# Changing a nanobody against the sulfur carrier protein ThiS

The target is ThiS from Victivallis vadensis: MKINFNENEYETEAGTTLAAFLAAQKVNTARLILEYNGEVLDPAAELSGIVLNEGDRINAFSLVAGG

The starting binder is a 126-residue nanobody: QVQLVESGGGLVQAGDSLRLSCAASGRILDNYAMAWFRQAPGKEREFVAAILWGEDPTYYADSVRGRFTISKDNAKNTVNLRMNSLKSEDTAIYYCAALALIGEDSPPGGNPKNYWGQGTQVTVSS

Predicted structure:
Amino acid sequence: MKINFNENEYETEAGTTLAAFLAAQKVNTARLILEYNGEVLDPAAELSGIVLNEGDRINAFSLVAGG
Amino acid sequence: QVQLVESGGGLVQAGDSLRLSCAASGRILDNYAMAWFRQAPGKEREFVAAILWGEDPTYYADSVRGRFTISKDNAKNTVNLRMNSLKSEDTAIYYCAALALIGEDSPPGGNPKNYWGQGTQVTVSS
């Protein structure tokens, strides 16, 4: 199935979770702002419980310390 | 319990500068980020900029990098967005947010949650 991640198209298997996808992309999960289909998630969201669907949109913004 | 109120929006011309402020009514924990999002008519809300409340890391959307500057004043419990070289595509309702970051430890005594302001309109005419 095809999903959009940070404005780029990716192919992934059916049944892939949001947590598994982010791990596969090696997203830095410290201090992460995560937007899933227009919703900014908080730490209460169970990312391993979110199964991705065809055409889902994911935006991940890591706030990595620069100074 | 945090409430956020944006101010500083208005009508300006392309090339102008504008400064938005976001006042928080309540304690923002050090492991939160303050962020600005915007939503133009007929478009989805998009990320603009973020700053960590307890430190200085900043992040900007590519479309605003180099033109916009996010800053904070912890003593006044405010976050600001200075917008330079404004373009017509910057026209939107700008929302302030206090975001509980994924990957941070939860603060003692509660479930972390995100807080949103009601928004302030910025209109850039040519």
């Amino acid at each position: 199935m095809k999903i959009n991640f940070n404005e780029n198209e990716y192919e992934t298997e059916a049944g892939t979770t949001l947590a598994a996808f982010l791990a596969a992309q090696k997203v830095n999960t410290a201090r992460l702002i995560l937007e899933y289909n227009g919703e900014v998630l908080d730490p209460a969201a169970e990312l391993s419980g979110i199964v991705l669907n065809e055409g889902d949109r994911i935006n991940a913004f890591s706030l990595v310390a620069g100074g | 319990q945090v409430q956020l109120v944006e101010s500083g929006g208005g009508l300006v011309q392309a090339g102008d500068s504008l400064r938005l402020s976001c006042a928080a009514s309540g304690r923002i924990l050090d492991n939160y980020a303050m962020a600005w999002f915007r939503q133009a008519p007929g478009k989805e809300r998009e990320f603009v900029a973020a700053i960590l409340w307890g430190e200085d890391p900043t992040y900007y959307a590519d479309s605003v990098r180099g033109r916009f500057t996010i800053s904070k004043d912890n003593a006044k419990n405010t976050v600001n967005l200075r917008m330079n070289s404004l373009k017509s595509e910057d026209t939107a309702i700008y929302y302030c947010a206090a975001l509980a970051l994924i990957g941070e430890d939860s603060p003692p005594g509660g479930n972390p949650k995100n807080y949103w302001g009601q928004g302030t309109q910025v209109t850039v005419s040519s």

Residues are numbered sequentially along each chain, with no antibody numbering scheme. All structures and binding effects here are computed predictions, not experimental findings.

The site combines strands and loops. The binder's CDR3 lies along the target's Arg31 to Leu34 and reaches its Val40 to Pro43. CDR2 meets the target's Arg31, Phe61 and Leu63, while framework residues touch the target's Val40, Arg57 and Phe61. Each variant is built on and compared with the baseline, the best design so far. Changes always refer to the binder.

## Glu104Ile and Asn114Leu

As far as binding goes, Glu104Ile with Asn114Leu is predicted to be highly detrimental. In the baseline's CDR3, Glu104 forms a salt bridge with the target's Arg31, and Asn114 hydrogen-bonds to the backbone of the target's Val40. Hydrocarbon side chains can do neither, so either loss could matter. The variant has no reliable pose and is dropped.

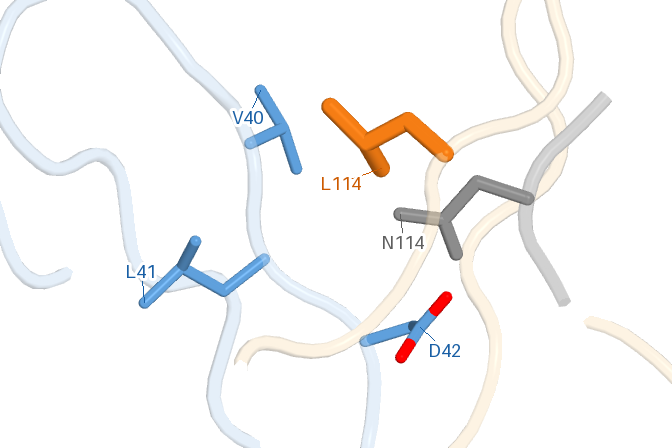
Asn114Leu is overlaid on the baseline pose near the target's Val40, Leu41 and Asp42, with the old side chain gray, the new one orange and the target's residues blue. These views use one predicted model apiece and draw its polar contacts as dashes; only those that persist from model to model count as bonds in the text.

## Pro57Ser and Asn114Asp

Taken together, Pro57Ser and Asn114Asp appear to disfavor binding strongly in the prediction. Pro57, in CDR2, only grazes the target's Leu63 and Ala65, but serine may loosen the loop. Aspartate lacks the amide donor of Asn114 and would bring negative charge near the target's Asp42. No dependable pose supports either explanation, and the baseline stays.

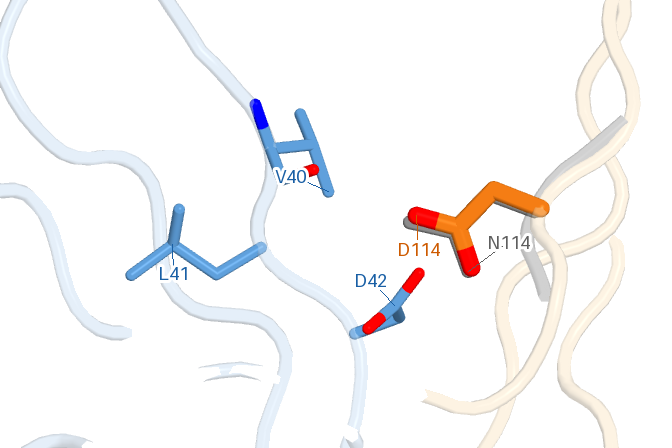
Asn114Asp is overlaid on the baseline pose beside the target's Val40, Leu41 and Asp42.

## Glu55Trp and Ala100Tyr

Once Glu55Trp and Ala100Tyr are introduced, the predicted interaction weakens. Tryptophan gives up the salt bridge from CDR2's Glu55 to the target's Arg31. In CDR3, tyrosine puts a large ring where a methyl group rests against the target's Pro43, perhaps crowding it. The new contacts are uncertain, and neither change is kept.

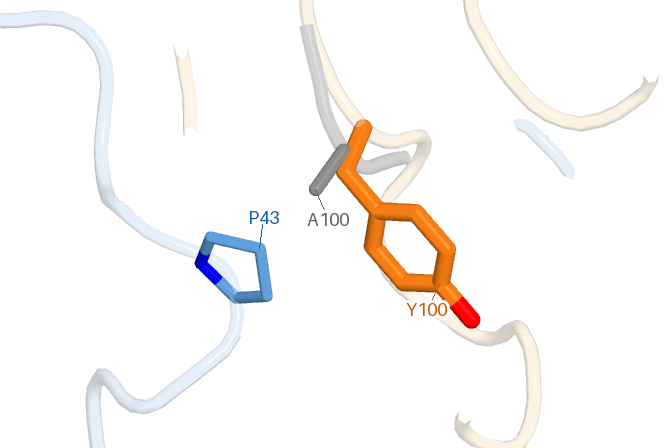
Ala100Tyr is shown with the target's Pro43.

## Ile102Phe and Gly103Gln

With Ile102Phe and Gly103Gln, the binder likely ranks alongside the baseline in predicted binding. Phe102 retains the backbone hydrogen bonds to the target's Arg31 and Leu32 and the packing against its Leu32, Leu34 and Leu41. The ring also reaches the target's Asp42, Pro43 and Leu47.

Gln103, like the glycine, only skims the target, while the binder's Leu101 loses contact with the target's Leu63. Gains and losses may cancel, and the baseline stands.

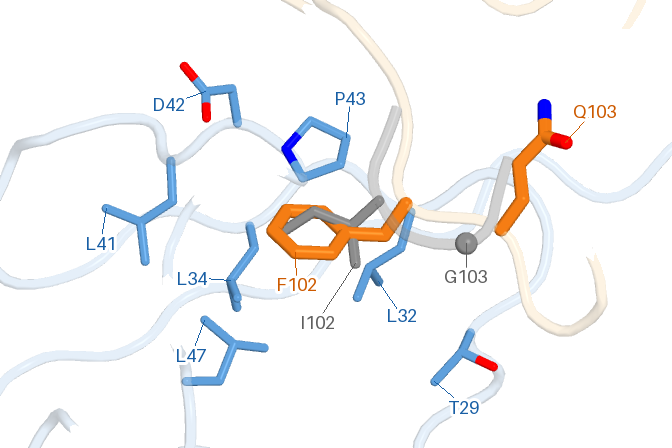
Ile102Phe and Gly103Gln are shown with the target's Thr29, Leu32, Leu34, Leu41, Asp42, Pro43 and Leu47.

## Leu101Trp and Ile102Leu

For binding the target, Leu101Trp with Ile102Leu is computed to be detrimental. The binder's Leu101 lies against the target's Arg31, Ile33 and Leu63, where tryptophan may be too bulky. Leucine at 102 stays hydrophobic but branches differently, which could alter the fit against the target's leucines. The pose is unresolved, and the pair is discarded.

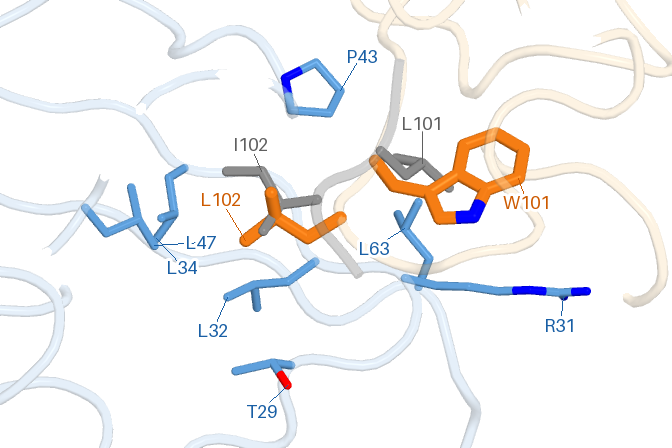
Leu101Trp and Ile102Leu appear among target residues including Arg31, Leu32, Leu34 and Leu63.

## Leu52Tyr and Gly103Arg

As a pair, Leu52Tyr and Gly103Arg appear to disfavor binding in the model. Both original residues, in CDR2 and CDR3 respectively, lightly brush the target's Arg31. Tyrosine adds bulk there, and arginine adds a like charge that might be repelled. No trustworthy pose emerges, and the baseline is retained.

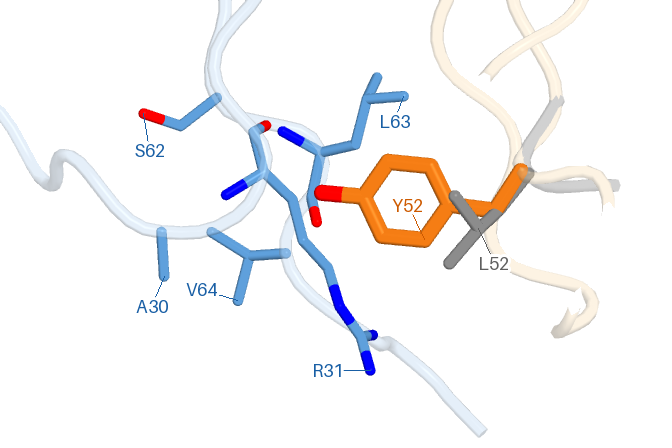
Leu52Tyr is overlaid on the baseline pose near the target's Ala30, Arg31, Ser62, Leu63 and Val64.

## Ile102Val and Glu104Asp

Once Ile102Val and Glu104Asp are in place, the modelled interaction weakens. Each shortens a CDR3 side chain by one carbon. Valine may fill the target's Leu32, Leu34 and Leu41 patch less fully, and aspartate may reach its Arg31 less easily. The variant cannot be placed with confidence and is set aside.

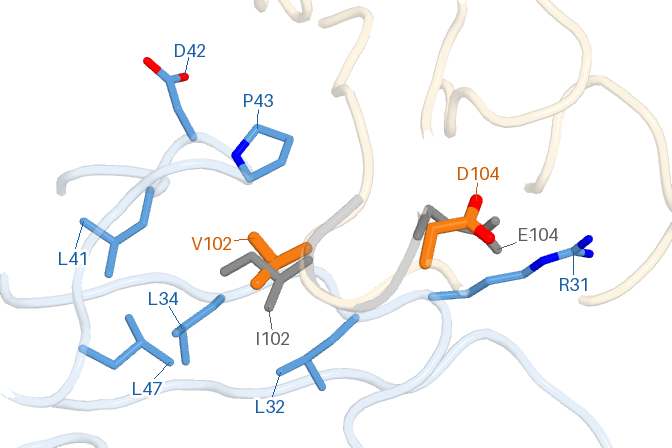
Ile102Val and Glu104Asp are shown with target residues including Arg31, Leu32, Leu34 and Leu41.

## Ala100Asp

With Ala100Asp, the binder is expected to rank below the baseline. A methyl group against the target's Pro43 becomes a carboxylate near its Asp42. Burying charge beside another acid is plausibly costly, though there is no firm pose to inspect. Alanine stays.

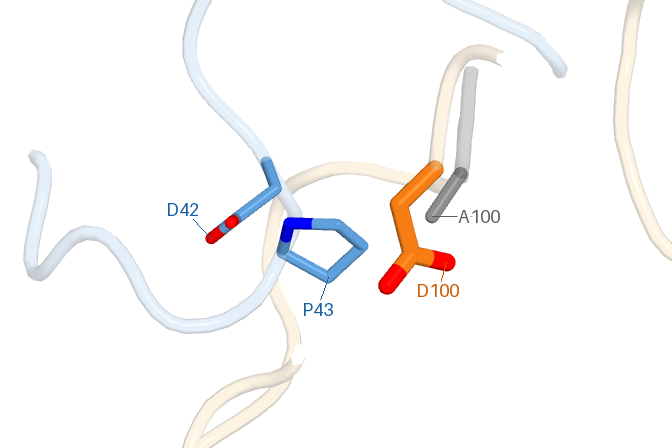
Ala100Asp is overlaid on the baseline pose beside the target's Asp42 and Pro43.

## Lys113Ser

As far as predicted binding goes, Lys113Ser is very detrimental. This CDR3 lysine has only marginal contact with the target's Asp42, which does not explain so large a loss. It may supply longer-range attraction or support the loop's shape. The serine variant has no settled pose, and lysine is kept.

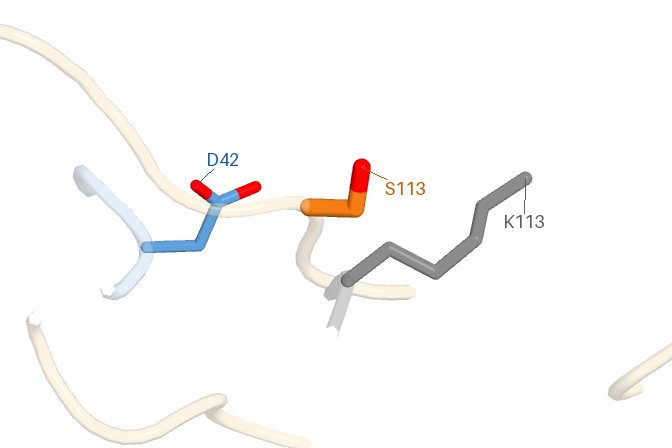
Lys113Ser is overlaid on the baseline pose near the target's Asp42.

## Asn114Gly

Taken on its own, Asn114Gly appears to disfavor binding sharply in the model, leaving no credible pose. Glycine removes the side chain that bonds to the target's Val40 backbone and adds flexibility. Together with the leucine and aspartate variants, this suggests that asparagine helps position CDR3, through that bond or through local structure. Asn114 stays.

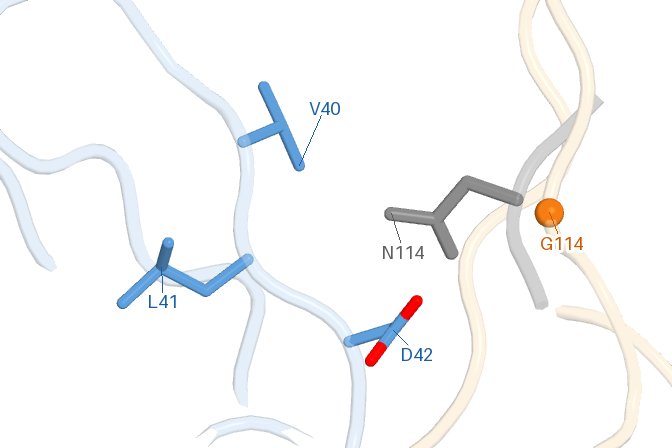
Asn114Gly is overlaid on the baseline pose by the target's Val40, Leu41 and Asp42.

## Tyr59Arg and Ile102Tyr

Once Tyr59Arg and Ile102Tyr are introduced, the predicted interaction persists about unaltered. In CDR2, Arg59 keeps tyrosine's contact with the target's Phe61, loses its Leu63 and hydrogen-bonds to its Ser62 backbone.

Tyr102 preserves the backbone pairing and trades packing on the target's Leu32 for its Asp42, Pro43 and Leu47, also bonding to the Asp42 backbone. New hydrogen bonds must pay for displacing water, which may be why they bring no net gain. The baseline stands.

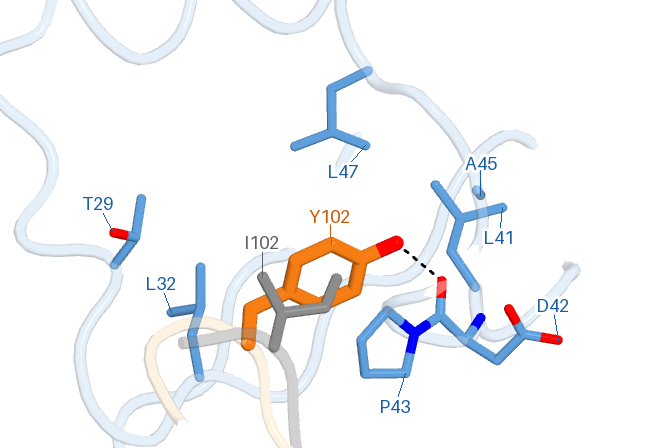
Ile102Tyr is shown among target residues including Leu32, Leu41, Asp42, Pro43 and Leu47.

## Thr58Ile

With Thr58Ile, the binder likely ranks above the baseline in predicted binding. Neither residue at this CDR2 position touches the target consistently, so the effect seems indirect. The neighboring Pro57 now packs against the target's Leu63 and Val64, and framework Arg45 gains a hydrogen bond to the target's Gly38 backbone. Isoleucine may help seat the loop. This variant becomes the baseline.

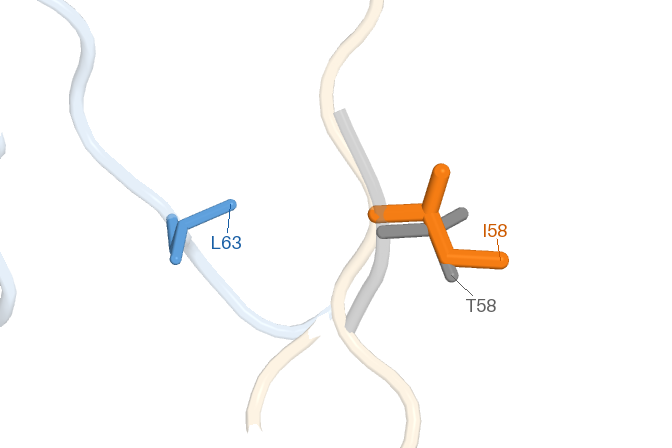
Thr58Ile is shown with the target's Leu63.

## Glu104Gly

For binding the target, Glu104Gly is predicted to be severely detrimental. In the current baseline Glu104 has no persistent target contact, so contacts do not account for the result. Its charge near the target's Arg31 may still help, or glycine may make CDR3 too mobile. The variant's pose is uncertain, and glutamate remains.

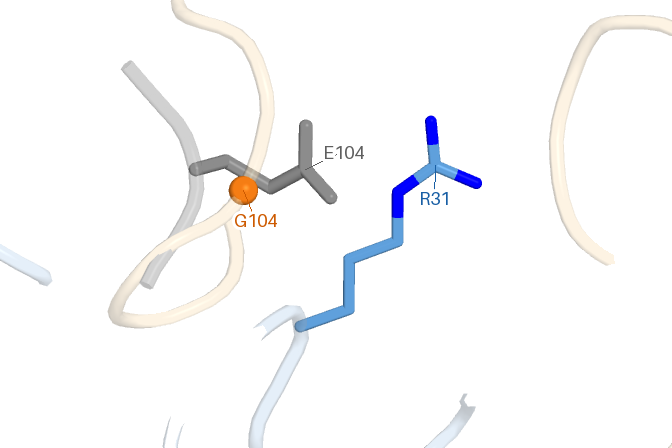
Glu104Gly is shown with the target's Arg31.

## Ala50Leu and Ile102Phe

Taken together, Ala50Leu and Ile102Phe appear to disfavor binding greatly in the prediction, which yields no reliable pose. CDR2's Ala50 sits against the target's Leu63, and Ile102 covers its leucine patch and Asp42. Phe102 was accommodated earlier, so crowding by Leu50 is a reasonable suspicion, but no variant isolates it. Both changes are dropped.

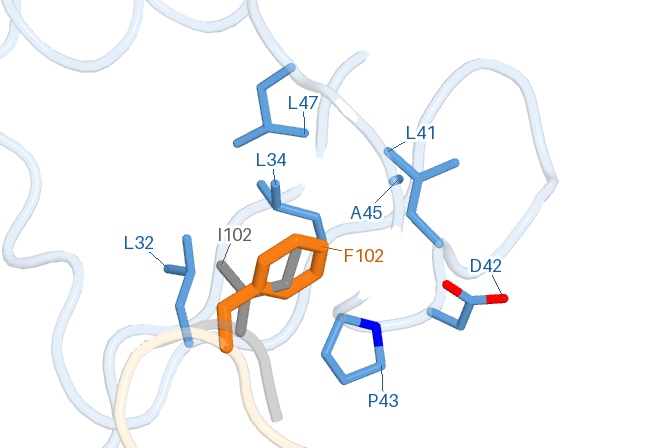
Ile102Phe is shown with target residues including Leu32, Leu34, Leu41, Asp42 and Pro43.

## Ile58Thr and Ala100Ser

Once Ile58Thr and Ala100Ser are introduced, the computed interaction weakens greatly. The first undoes the earlier gain at a position without steady target contact. The second puts a hydroxyl against the target's nonpolar Pro43. Like tyrosine and aspartate, serine may suit that spot less than alanine, although the reversion confounds this reading and the pose is unclear. The baseline holds.

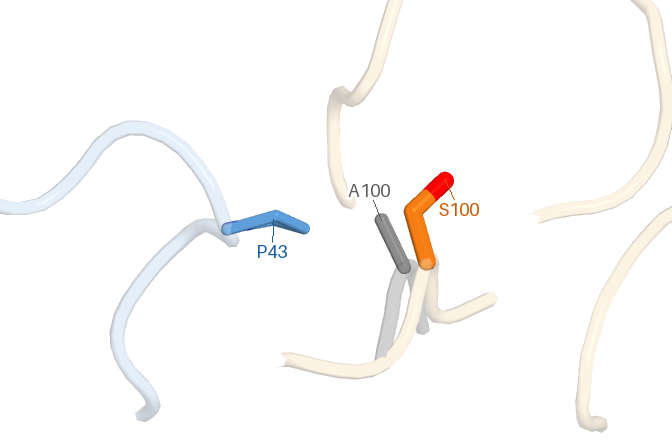
Ala100Ser is shown beside the target's Pro43.

## Gly103Asp and Asn114Leu

With Gly103Asp and Asn114Leu, the binder is expected to rank far below the baseline. Gly103 only skirts the target's Thr29 to Arg31, and leucine again cannot make asparagine's bond to the target's Val40. The result fits the other replacements at 114, but aspartate may contribute too. No convincing pose is found, and neither change is kept.

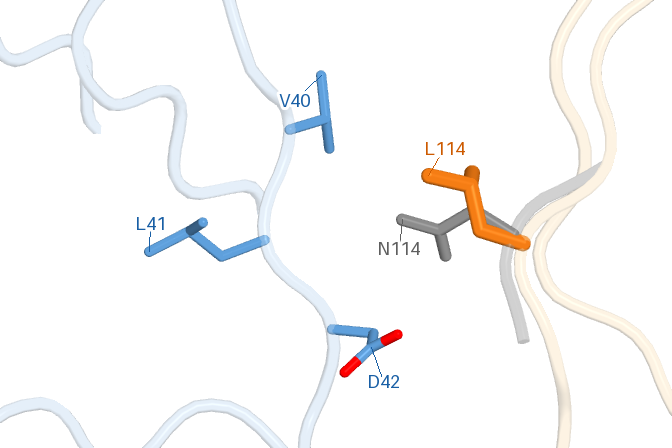
Asn114Leu is overlaid on the baseline pose near the target's Val40, Leu41 and Asp42.

## Leu52His and Pro57Tyr

As far as binding goes, Leu52His with Pro57Tyr is predicted to be beneficial. His52 packs against the target's Arg31, as leucine does in the baseline. Tyr57 keeps proline's contacts with the target's Leu63 and Val64 and extends to its Arg31 and Ala65.

Aromatic rings pair well with arginine's flat, charged end, and the wider packing may outweigh the loss of the binder's Glu55 salt bridge to the target's Arg31. The credit cannot be divided, and both changes enter the baseline.

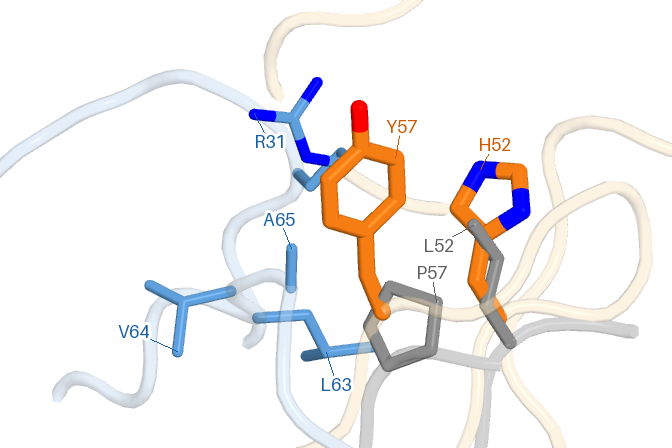
Leu52His and Pro57Tyr are shown with the target's Arg31, Leu63, Val64 and Ala65.

## Ile51Val and Tyr59Ala

As a pair, Ile51Val and Tyr59Ala appear to favor binding in the model. Val51, like isoleucine, hardly meets the target's Leu63. Ala59 keeps contact with that leucine but gives up tyrosine's packing on the target's Phe61 and Ser62.

The binder's Leu101 regains the target's Leu63, while Ile102 leaves the target's Asp42 and Asn114 loses its bond to the target's Val40. That bond is evidently dispensable here. Smaller CDR2 side chains may let the binder settle differently, though the contacts do not clearly explain the gain. Both changes are carried forward.

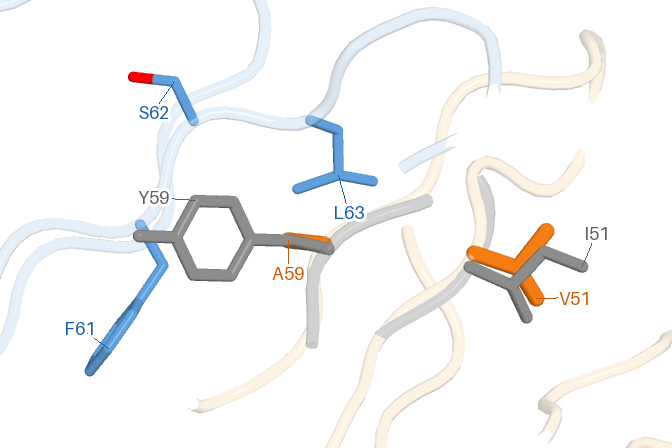
Ile51Val and Tyr59Ala are shown with the target's Phe61, Ser62 and Leu63.

## Asp56Pro and Pro112Ile

Once Asp56Pro and Pro112Ile are introduced, the predicted interaction is essentially unchanged. In CDR2, both aspartate and proline only brush the target's Val64 to Gly66. In CDR3, isoleucine takes over proline's nonpolar contact with the target's Pro43, plausibly an even exchange. The binder's Leu101 loses the target's Leu63, and the baseline stays.

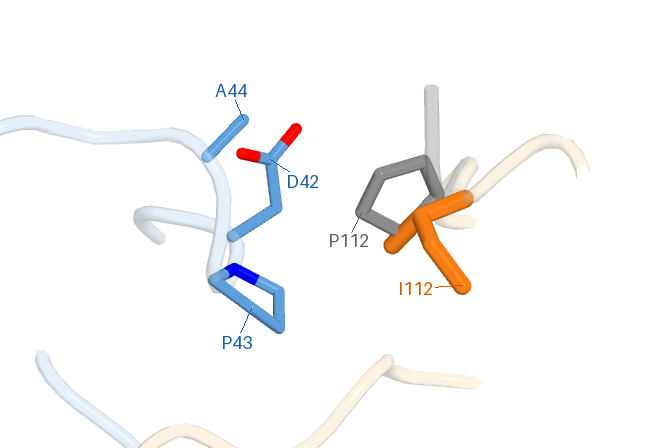
Pro112Ile is shown with the target's Asp42, Pro43 and Ala44.

## The final design

The best design overall is: QVQLVESGGGLVQAGDSLRLSCAASGRILDNYAMAWFRQAPGKEREFVAAVHWGEDYIAYADSVRGRFTISKDNAKNTVNLRMNSLKSEDTAIYYCAALALIGEDSPPGGNPKNYWGQGTQVTVSS

It carries Ile51Val, Leu52His, Pro57Tyr, Thr58Ile and Tyr59Ala, all in CDR2, and is predicted to bind far better than the start. In its confidently modelled interface, Ile58 pairs backbone to backbone with the target's Val64 and packs against its Gly67.

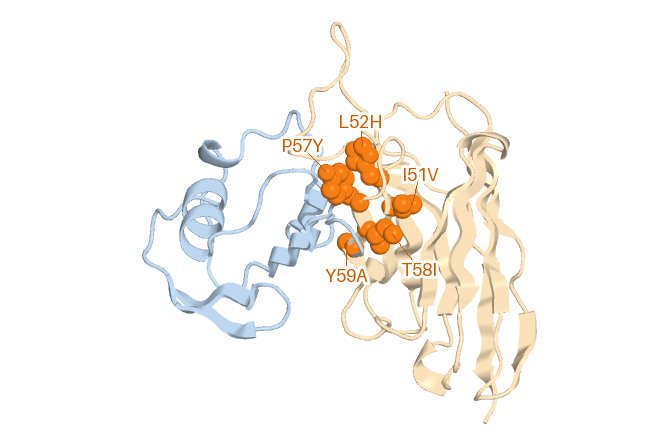
The final complex has the target in pale blue, the binder in pale orange and the side chains that differ from the start as orange spheres.

## What this target wants from a binder

The predictions favor a CDR3 that pairs its backbone with the target's Arg31 and Leu32 and covers the nearby nonpolar surface. That means leucines at binder positions 99 and 101 against the target's Ile33, a small alanine at 100 against its Pro43, and isoleucine at 102 against its leucine patch. Aromatic rings at 102 can be accommodated but show no net benefit.

In CDR2, they favor His52 with Tyr57 near the target's Arg31 and C-terminal tail, isoleucine at 58, and small side chains at 50, 51 and 59 around its Leu63. In the framework, Phe37 and Trp116 cover the target's Val40, Phe47 meets its Phe61, Glu44 pairs with its Arg57, and Arg45 bonds to its Gly38 backbone.

The predictions argue against charge at 100 and, less certainly because the changes were paired, against bulk at 50, 100 or 101. They also favor keeping Glu104, Lys113 and Asn114, whose individual replacement is very costly even though their direct contacts are light or come and go.